Interviewer: A tyrosine in a loop stands out at this site on GreA, a bacterial transcription elongation factor, with arginines and hydrophobic side chains nearby. The binder is a helical miniprotein of 63 residues.

The target sequence is: MSDRIYLTRDGYNRLKEELHLLMTETRKEVLEKIAEARSHGDLSENAEYDAAREEQSQLEAKIGEIENKLASATILDPKQIKTDRVYILTSVKLRNLDAEDEIIEYTLVSSEEADSDLGKISVRSPVGRSLIGKSVGDKVTISVPKGELHYEILDIFVK

The starting design is: NEEQERIDEFNIPIIANIWIEDIKMAYSESAAEAIRQEAINVAVDSFGLDRAMTERVIERLLQ

Computed backbone of the complex, before any changes:
């Protein structure tokens, strides 16, 4: 079984759009920077040229990374995800048992779609792994640098 | 049944992949085995997935 990347249709489309932009507009901009730096003379002592070539290298590496992700992707349909247990693409509402009024919400996603500002955590993260398979009413202990946090699962749903 | 096997074949790799890197990076063979058993237990006990198939998929992913 080869490693696969699990994405929503929207996540796949966003990567395709990003790839298209990098291969067209961004690549053109970097090539223009290289050409401008060459016009300034001796390439062996040209810091502007060296910086532009480094930018080109980083761009081509990013393009390759996205191409590999798209080639390895399997599309998951959130509408077909059951909510009796925490699984990829489910959202979970948690009550902090150590701070009785604190409620937080996480959405479990692939690492490629993780975004802490949106509460999207990777299923491979320590927090994500501790939640996978749990049911409403289960209690979970999550280890953080400052100690342990104790939560109760209040709800499992798909957005 | 055939539908259940298809469901298992689709979901087992998704579940198993969650623990693979931690098994590979475990500090000892006994720690790796404990994490492997956790993955199997979640797949089987929490999701009702076939144990033998889960064990085979994990073995393959660790190669």
């Amino acid at each position: 079984m080869s490693d696969r990347i699990y994405l929503t249709r929207d996540g796949y489309n966003r990567l395709k759009e990003e790839l298209h932009l990098l291969m067209t507009e961004t690549r053109k901009e970097v090539l223009e920077k290289i050409a401008e730096a060459r016009s300034h003379g001796d390439l062996s002592e040209n810091a502007e040229y060296d910086a532009a070539r480094e930018e080109q290298s980083q761009l081509e590496a990013k393009i390759g990374e996205i191409e590999n992700k798209l080639a390895s992707a399997t599309i998951l349909d959130p509408k077909q995800i059951k909510t009796d247990r925490v699984y990829i693409l489910t959202s979970v509402k948690l009550r902090n048992l150590d701070a009785e009024d604190e409620i937080i919400e996480y959405t479990l996603v692939s690492s490629e779609e993780a975004d802490s500002d949106l509460g999207k955590i990777s299923v491979r993260s320590p927090v994500g792994r501790s939640l996978i398979g749990k049911s409403v009413g289960d209690k979970v202990t999550i280890s953080v640098p400052k100690g342990e946090l104790h939560y109760e699962i209040l709800d499992i749903f798909v957005k | 049944n055939e539908e259940q096997e298809r469901i298992d074949e689709f979901n087992i790799p998704i579940i198993a992949n969650i623990w693979i890197e931690d098994i590979k990076m475990a500090y000892s063979e006994s720690a790796a085995e404990a994490i492997r058993q956790e993955a199997i237990n979640v797949a089987v006990d929490s999701f009702g997935l076939d144990r033998a198939m889960t064990e085979r998929v994990i073995e393959r992913l660790l190669q």

How does the binder sit against that tyrosine?

Designer: All structures and binding effects here are computed predictions, not measurements. The tyrosine is the target's Tyr87, met by Asn11, Ile14 and Ile15 from the binder's first helix and Phe47 from its second. Further along the first helix, Ile18 rests against the target's Val123, Arg129 and Ile132. Each round is compared with the incumbent, the best design so far.

Interviewer: What happens with W19Y/S46D/R60E?

Designer: It comes out far behind in the prediction. In the incumbent, Trp19 lies against the target's Arg129, while Ser46 makes a backbone hydrogen bond to Arg85 and touches Gly133. Arg60, in the third helix, has no lasting contact. The variant has no reliable placement, so the cause cannot be traced to any one substitution.

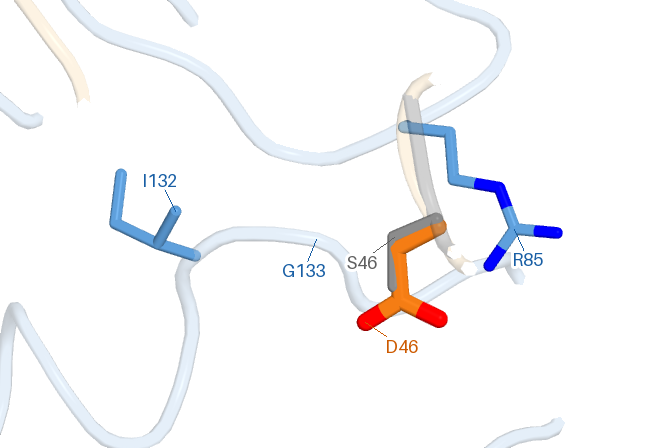
S46D laid onto the earlier pose near target Arg85, Ile132 and Gly133, with the old side chain gray, the new one orange and target residues blue. Here and below, any dashes link polar atoms that lie close in one sampled model; the text counts only contacts that most of the models share.

Interviewer: And S46D alone?

Designer: That is a large predicted loss, again without a dependable pose. An acid beside the target's Arg85 sounds attractive, but the serine also sits close to Gly133. Aspartate may be too bulky there, or too costly to strip of water.

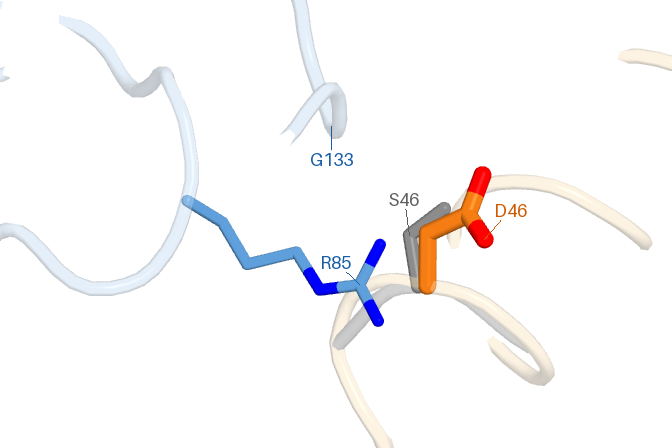
S46D laid onto the earlier pose beside target Arg85 and Gly133.

Interviewer: How does N11L fare?

Designer: The calculation strongly disfavors it. Asn11 hydrogen-bonds to the target's Tyr87, which leucine's side chain cannot do, and the binder no longer settles convincingly. That polar link may help fix the first helix in place.

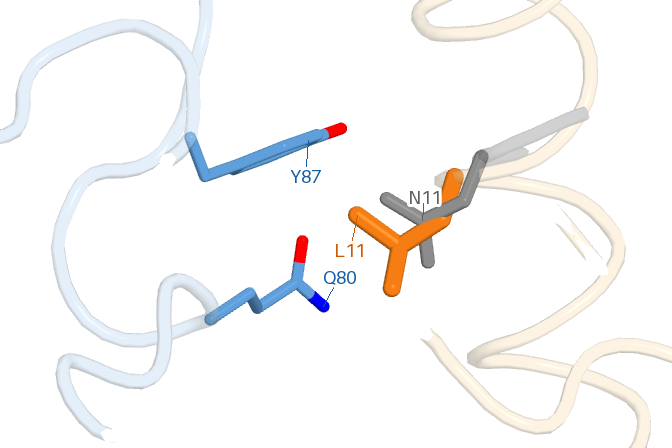
N11L with target Gln80 and Tyr87.

Interviewer: Next is N17E/W19Y/S46L.

Designer: It falls well behind in the prediction. Asn17 hydrogen-bonds to the target's Arg124 through both backbone and side chain, and this round replaces it while also altering the contacts with Arg129 and Arg85. Glutamate could in principle pair with an arginine, but no trustworthy complex emerges to show that.

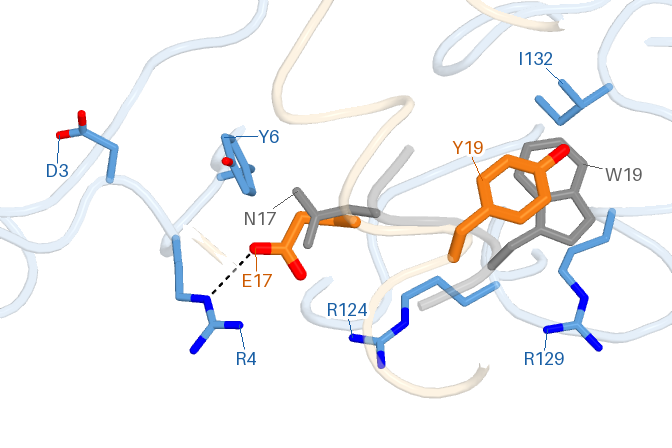
N17E and W19Y amid target residues including Tyr6, Arg124, Arg129 and Ile132.

Interviewer: What about N11W/V42D/L61H?

Designer: Another large predicted loss, with the binder's position unresolved. Tryptophan puts a big ring where Asn11 bonds to the target's Tyr87. Val42, in the second helix, only grazes the target's Ile132 and Gly133, though a charge may be unwelcome beside them. Leu61, in the third, gives up the side chain that touches the target's Met1. Any of these could contribute.

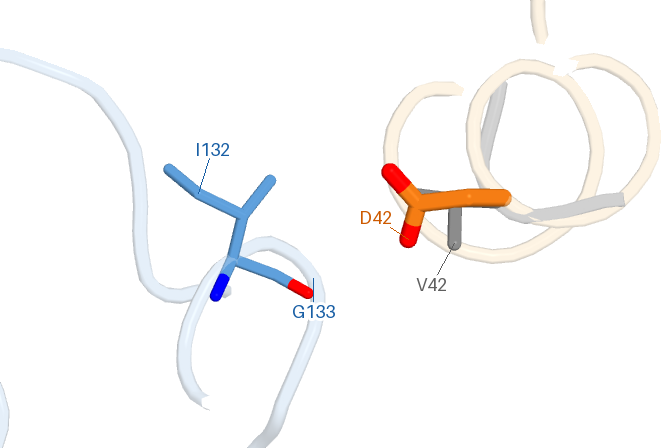
V42D laid onto the earlier pose near target Ile132 and Gly133.

Interviewer: Does I14M/I15L/F47M change the picture?

Designer: It is heavily disfavored by the calculation. Ile14 lies against the target's Tyr6 and Tyr87, Ile15 against Tyr87, and Phe47 against Arg85, Tyr87, Ile132 and Gly133. All the replacements remain hydrophobic, yet no clear binding mode survives, which suggests that shape matters somewhere in this cluster.

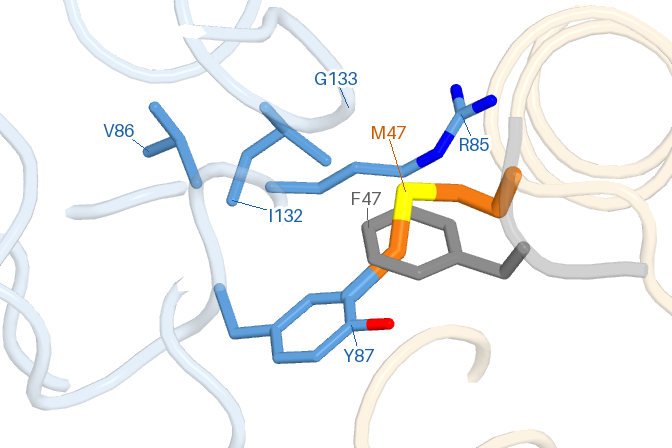
F47M among target Arg85, Val86, Tyr87, Ile132 and Gly133.

Interviewer: And I15T by itself?

Designer: The prediction puts it far behind, with no credible pose. Threonine keeps isoleucine's branching but is smaller and carries a hydroxyl. It probably covers the target's Tyr87 less well and brings a polar group into a nonpolar contact.

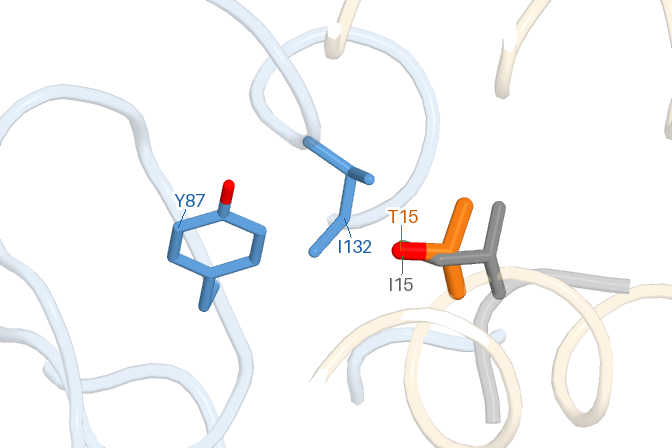
I15T beside target Tyr87 and Ile132.

Interviewer: What does E21D do?

Designer: It gives a predicted gain. Glu21, on the first helix, only brushes the target's Arg124, whereas Asp21 forms a salt bridge with it. The charge is unchanged, so the shorter side chain presumably holds the carboxylate in a better position. This becomes the incumbent, and Asp21 is carried forward.

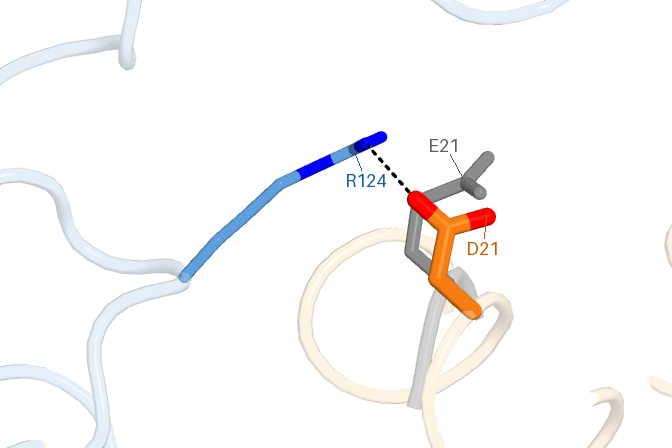
E21D with target Arg124.

Interviewer: On that incumbent, how does W19F/S46E/F47Y do?

Designer: It comes out a long way behind in the prediction. The ring against the target's Arg129 shrinks, the serine by Arg85 becomes a long acid, and the ring by Tyr87 acquires a hydroxyl. With the docking left uncertain, their effects cannot be separated.

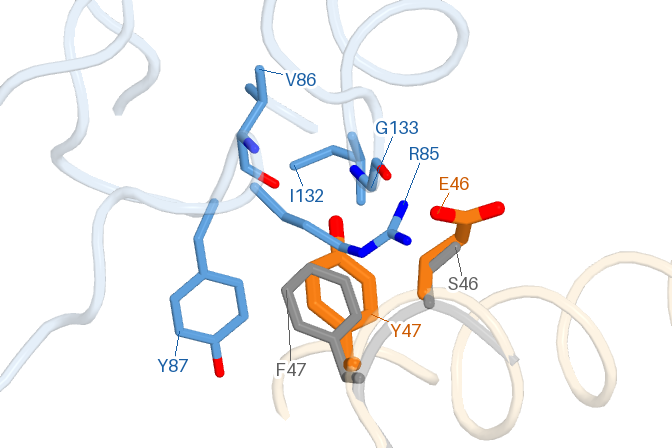
F47Y and S46E laid onto the earlier pose near target Arg85, Tyr87, Ile132 and Gly133.

Interviewer: And with only F47Y?

Designer: The predicted loss is still large. One added hydroxyl is enough to leave the binder without a convincing pose. Phe47 nestles among the target's Arg85, Tyr87, Ile132 and Gly133, and I infer a close fit with little room for a polar tip.

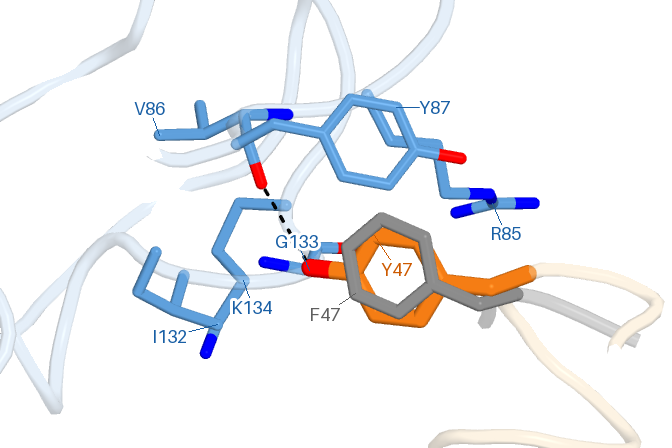
F47Y among target Arg85, Tyr87, Ile132, Gly133 and Lys134.

Interviewer: What comes of I14Y/N17D/I18M?

Designer: The calculation disfavors it by a wide margin. In this incumbent, Ile14 touches the target's Tyr6, Asn17 makes a backbone hydrogen bond to Arg124, and Ile18 sits against Val123, Arg129 and Ile132. A bulky ring, a new charge and a flexible chain could each disturb this face of the helix, but no firm pose is available to tell which does.

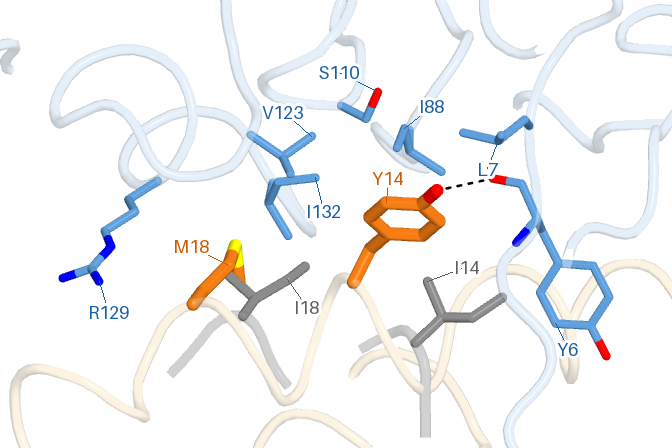
I14Y and I18M with target residues including Tyr6, Ile88, Val123, Arg129 and Ile132.

Interviewer: Then F10Y/D21E/S46D?

Designer: A steep predicted loss, and no reliable complex. The round adds a hydroxyl to Phe10, which touches the target's Leu76, and undoes the shortening that lets Asp21 pair with Arg124. It also includes S46D, already heavily disfavored alone, so it says little about tyrosine at position 10.

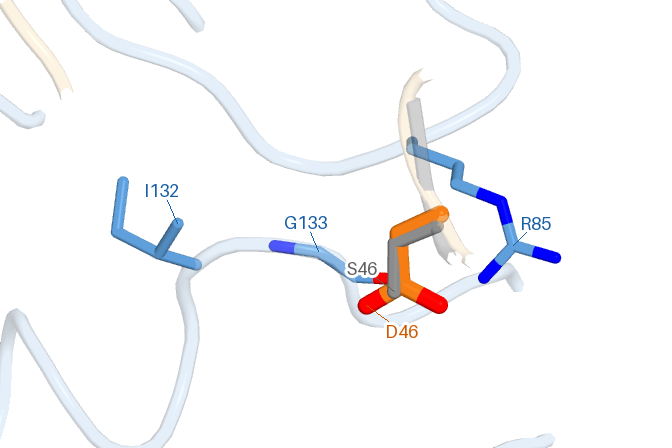
S46D laid onto the earlier pose with target Arg85, Ile132 and Gly133.

Interviewer: How about F10Q/P13D/S30E?

Designer: That comes out ahead in the prediction. Phe10 leans on the target's Leu76, while Gln10 lies against Tyr6 instead. Pro13 has no persistent contact in the incumbent, but Asp13 touches Tyr6 and hydrogen-bonds to it. The binder's Ile14 also gains contact with the target's Leu76 and Ile88. Position 30, in the second helix, stays clear of the target either way.

Removing a proline may ease the helix, and losing the phenyl ring may make room for Ile14, though no substitution is isolated to earn the credit. All three join Asp21 in the new incumbent.

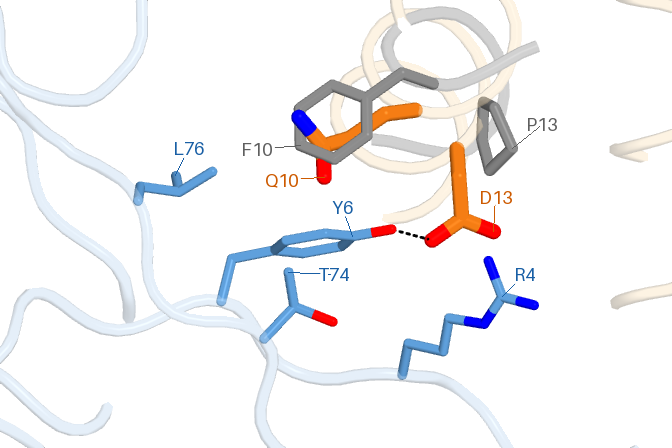
F10Q and P13D with target Arg4, Tyr6, Thr74 and Leu76.

Interviewer: What is the result for I7E/N11E/M25E?

Designer: It trails the incumbent badly in the prediction. Positions 7 and 25, on the first helix, make no regular target contact before or after. Glu11 still touches the target's Tyr87 but lacks asparagine's hydrogen bond. The binder also loses Ile14's contact with Ile88 and Asn17's side-chain bond to Arg124. Position 11 is a natural suspect, though the other new acids could matter.

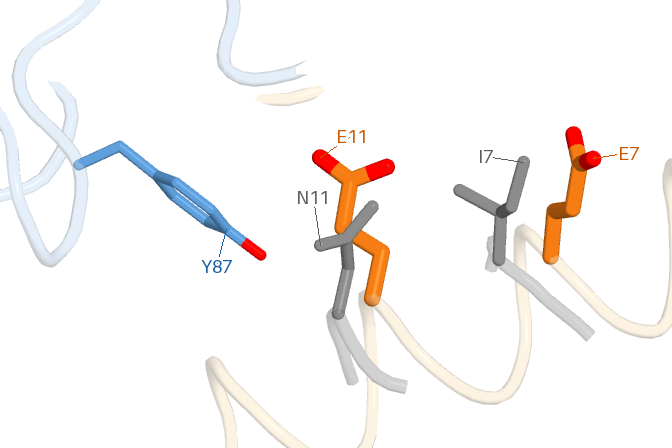
N11E and I7E with target Tyr87.

Interviewer: What does N11L do in this background?

Designer: The calculation again strongly disfavors it. This time there is a pose to read: Leu11 rests on the target's Tyr87 without the hydrogen bond. Farther away, Asn17 loses its side-chain bond to Arg124, and Ser46 no longer presses against Arg85. Asparagine seems to help align the wider interface in a way that simple contact does not.

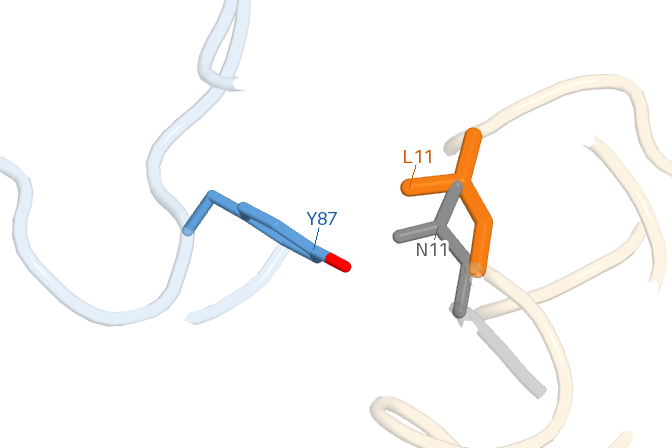
N11L against target Tyr87.

Interviewer: And E9D/I14M/N17S?

Designer: It brings a large predicted loss. Position 9, on the first helix, stays off the target, and Met14 keeps isoleucine's contacts with the target's Tyr6, Leu76, Tyr87 and Ile88. Ser17, however, scarcely reaches Arg124, and the hydrogen bonds there disappear. The binder's Asp13 picks up contact with Arg4, and Ser46 trades its packing against Arg85 for a hydrogen bond to the backbone of Gly133. The lost bonds to Arg124 are a plausible cause, but not an isolated one.

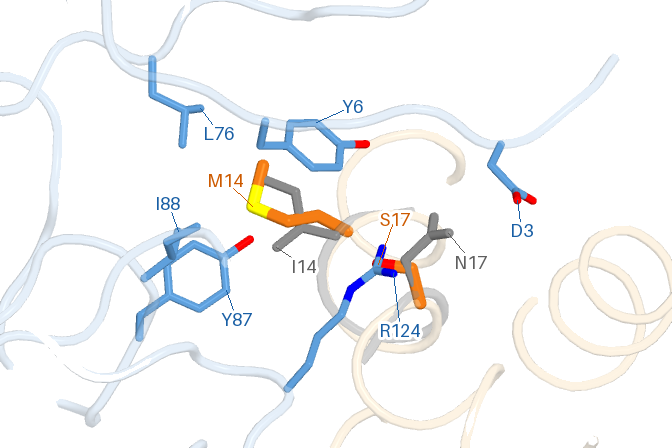
I14M and N17S with target Asp3, Tyr6, Leu76, Tyr87, Ile88 and Arg124.

Interviewer: Where does E9Q/I20L/F47V land?

Designer: Far behind in the prediction, with no settled pose. Glu9 and Ile20, both on the first helix, have no consistent target contact, so suspicion falls on position 47. Valine is probably too small to fill the phenyl ring's place by the target's Tyr87 and Ile132, although an effect on the binder's own fold remains possible.

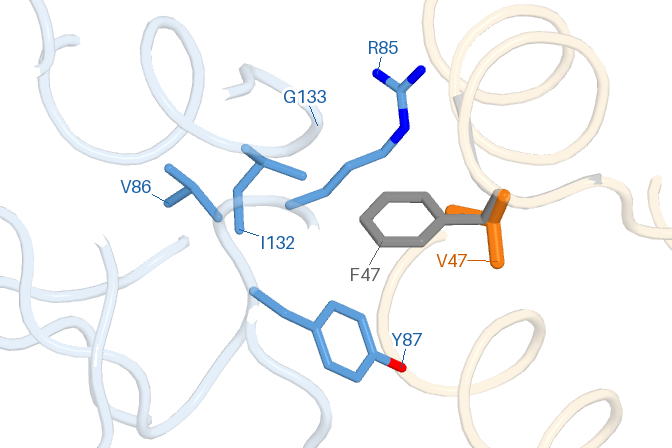
F47V laid onto the earlier pose among target Arg85, Val86, Tyr87, Ile132 and Gly133.

Interviewer: What about E9L/D22N/S46E?

Designer: It is sharply disfavored by the calculation. Leu9 remains away from the target. Asp22, on the first helix, has a salt bridge with the target's Arg129, which becomes a hydrogen bond with Asn22. Glu46 keeps serine's contacts and adds a salt bridge to Arg85, but the pose shifts, and the binder loses Ile14's contact with Ile88 and Asn17's side-chain bond to Arg124. The new ion pair apparently does not make up for what is given away.

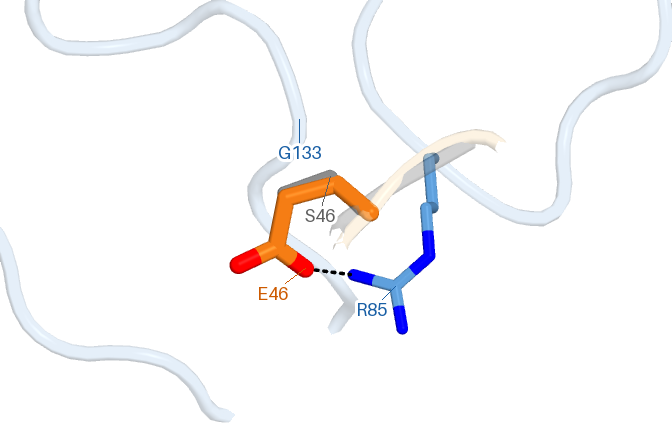
S46E beside target Arg85 and Gly133.

Interviewer: Which design is best overall?

Designer: The one carrying F10Q/P13D/E21D/S30E. It comes out far ahead of the start in the prediction, and its modelled interface is confident.

Its sequence is: NEEQERIDEQNIDIIANIWIDDIKMAYSEEAAEAIRQEAINVAVDSFGLDRAMTERVIERLLQ

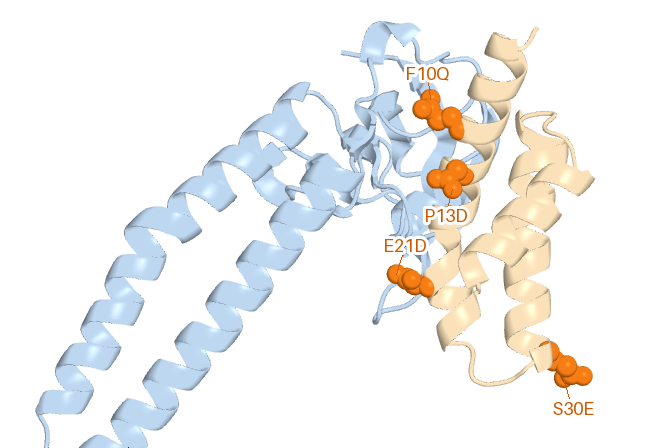
The final complex, with the target pale blue, the binder pale orange and the side chains that differ from the start shown as orange spheres.

Interviewer: So what does this target want from a binder?

Designer: The predictions favor a closely fitted hydrophobic center with well-placed polar groups around it. At the target's Tyr87, that means the binder's Asn11 for a hydrogen bond, with Ile15 and Phe47 for packing. Ile14 and Ile18 extend the nonpolar surface toward the target's Ile88 and Ile132, though neither is varied alone. Gln10 and Asp13, favored as part of a group, meet the target's Tyr6.

Among the target's arginines, Arg124 takes hydrogen bonds from Asn17 and a salt bridge from the short Asp21, even with the target's like-charged Asp3 nearby. Arg129 pairs with Asp22 and lies against Trp19. Beside Arg85 and Gly133, the small Ser46 is preferred.

The calculations argue against giving up the hydrogen bond at position 11, putting a small polar residue at 15, adding a hydroxyl to Phe47, or placing an acid at 46 just because an arginine is near. Every variant that replaces Asn17 or Phe47, or enlarges Ser46, comes out far behind in the prediction, although most carry other substitutions too.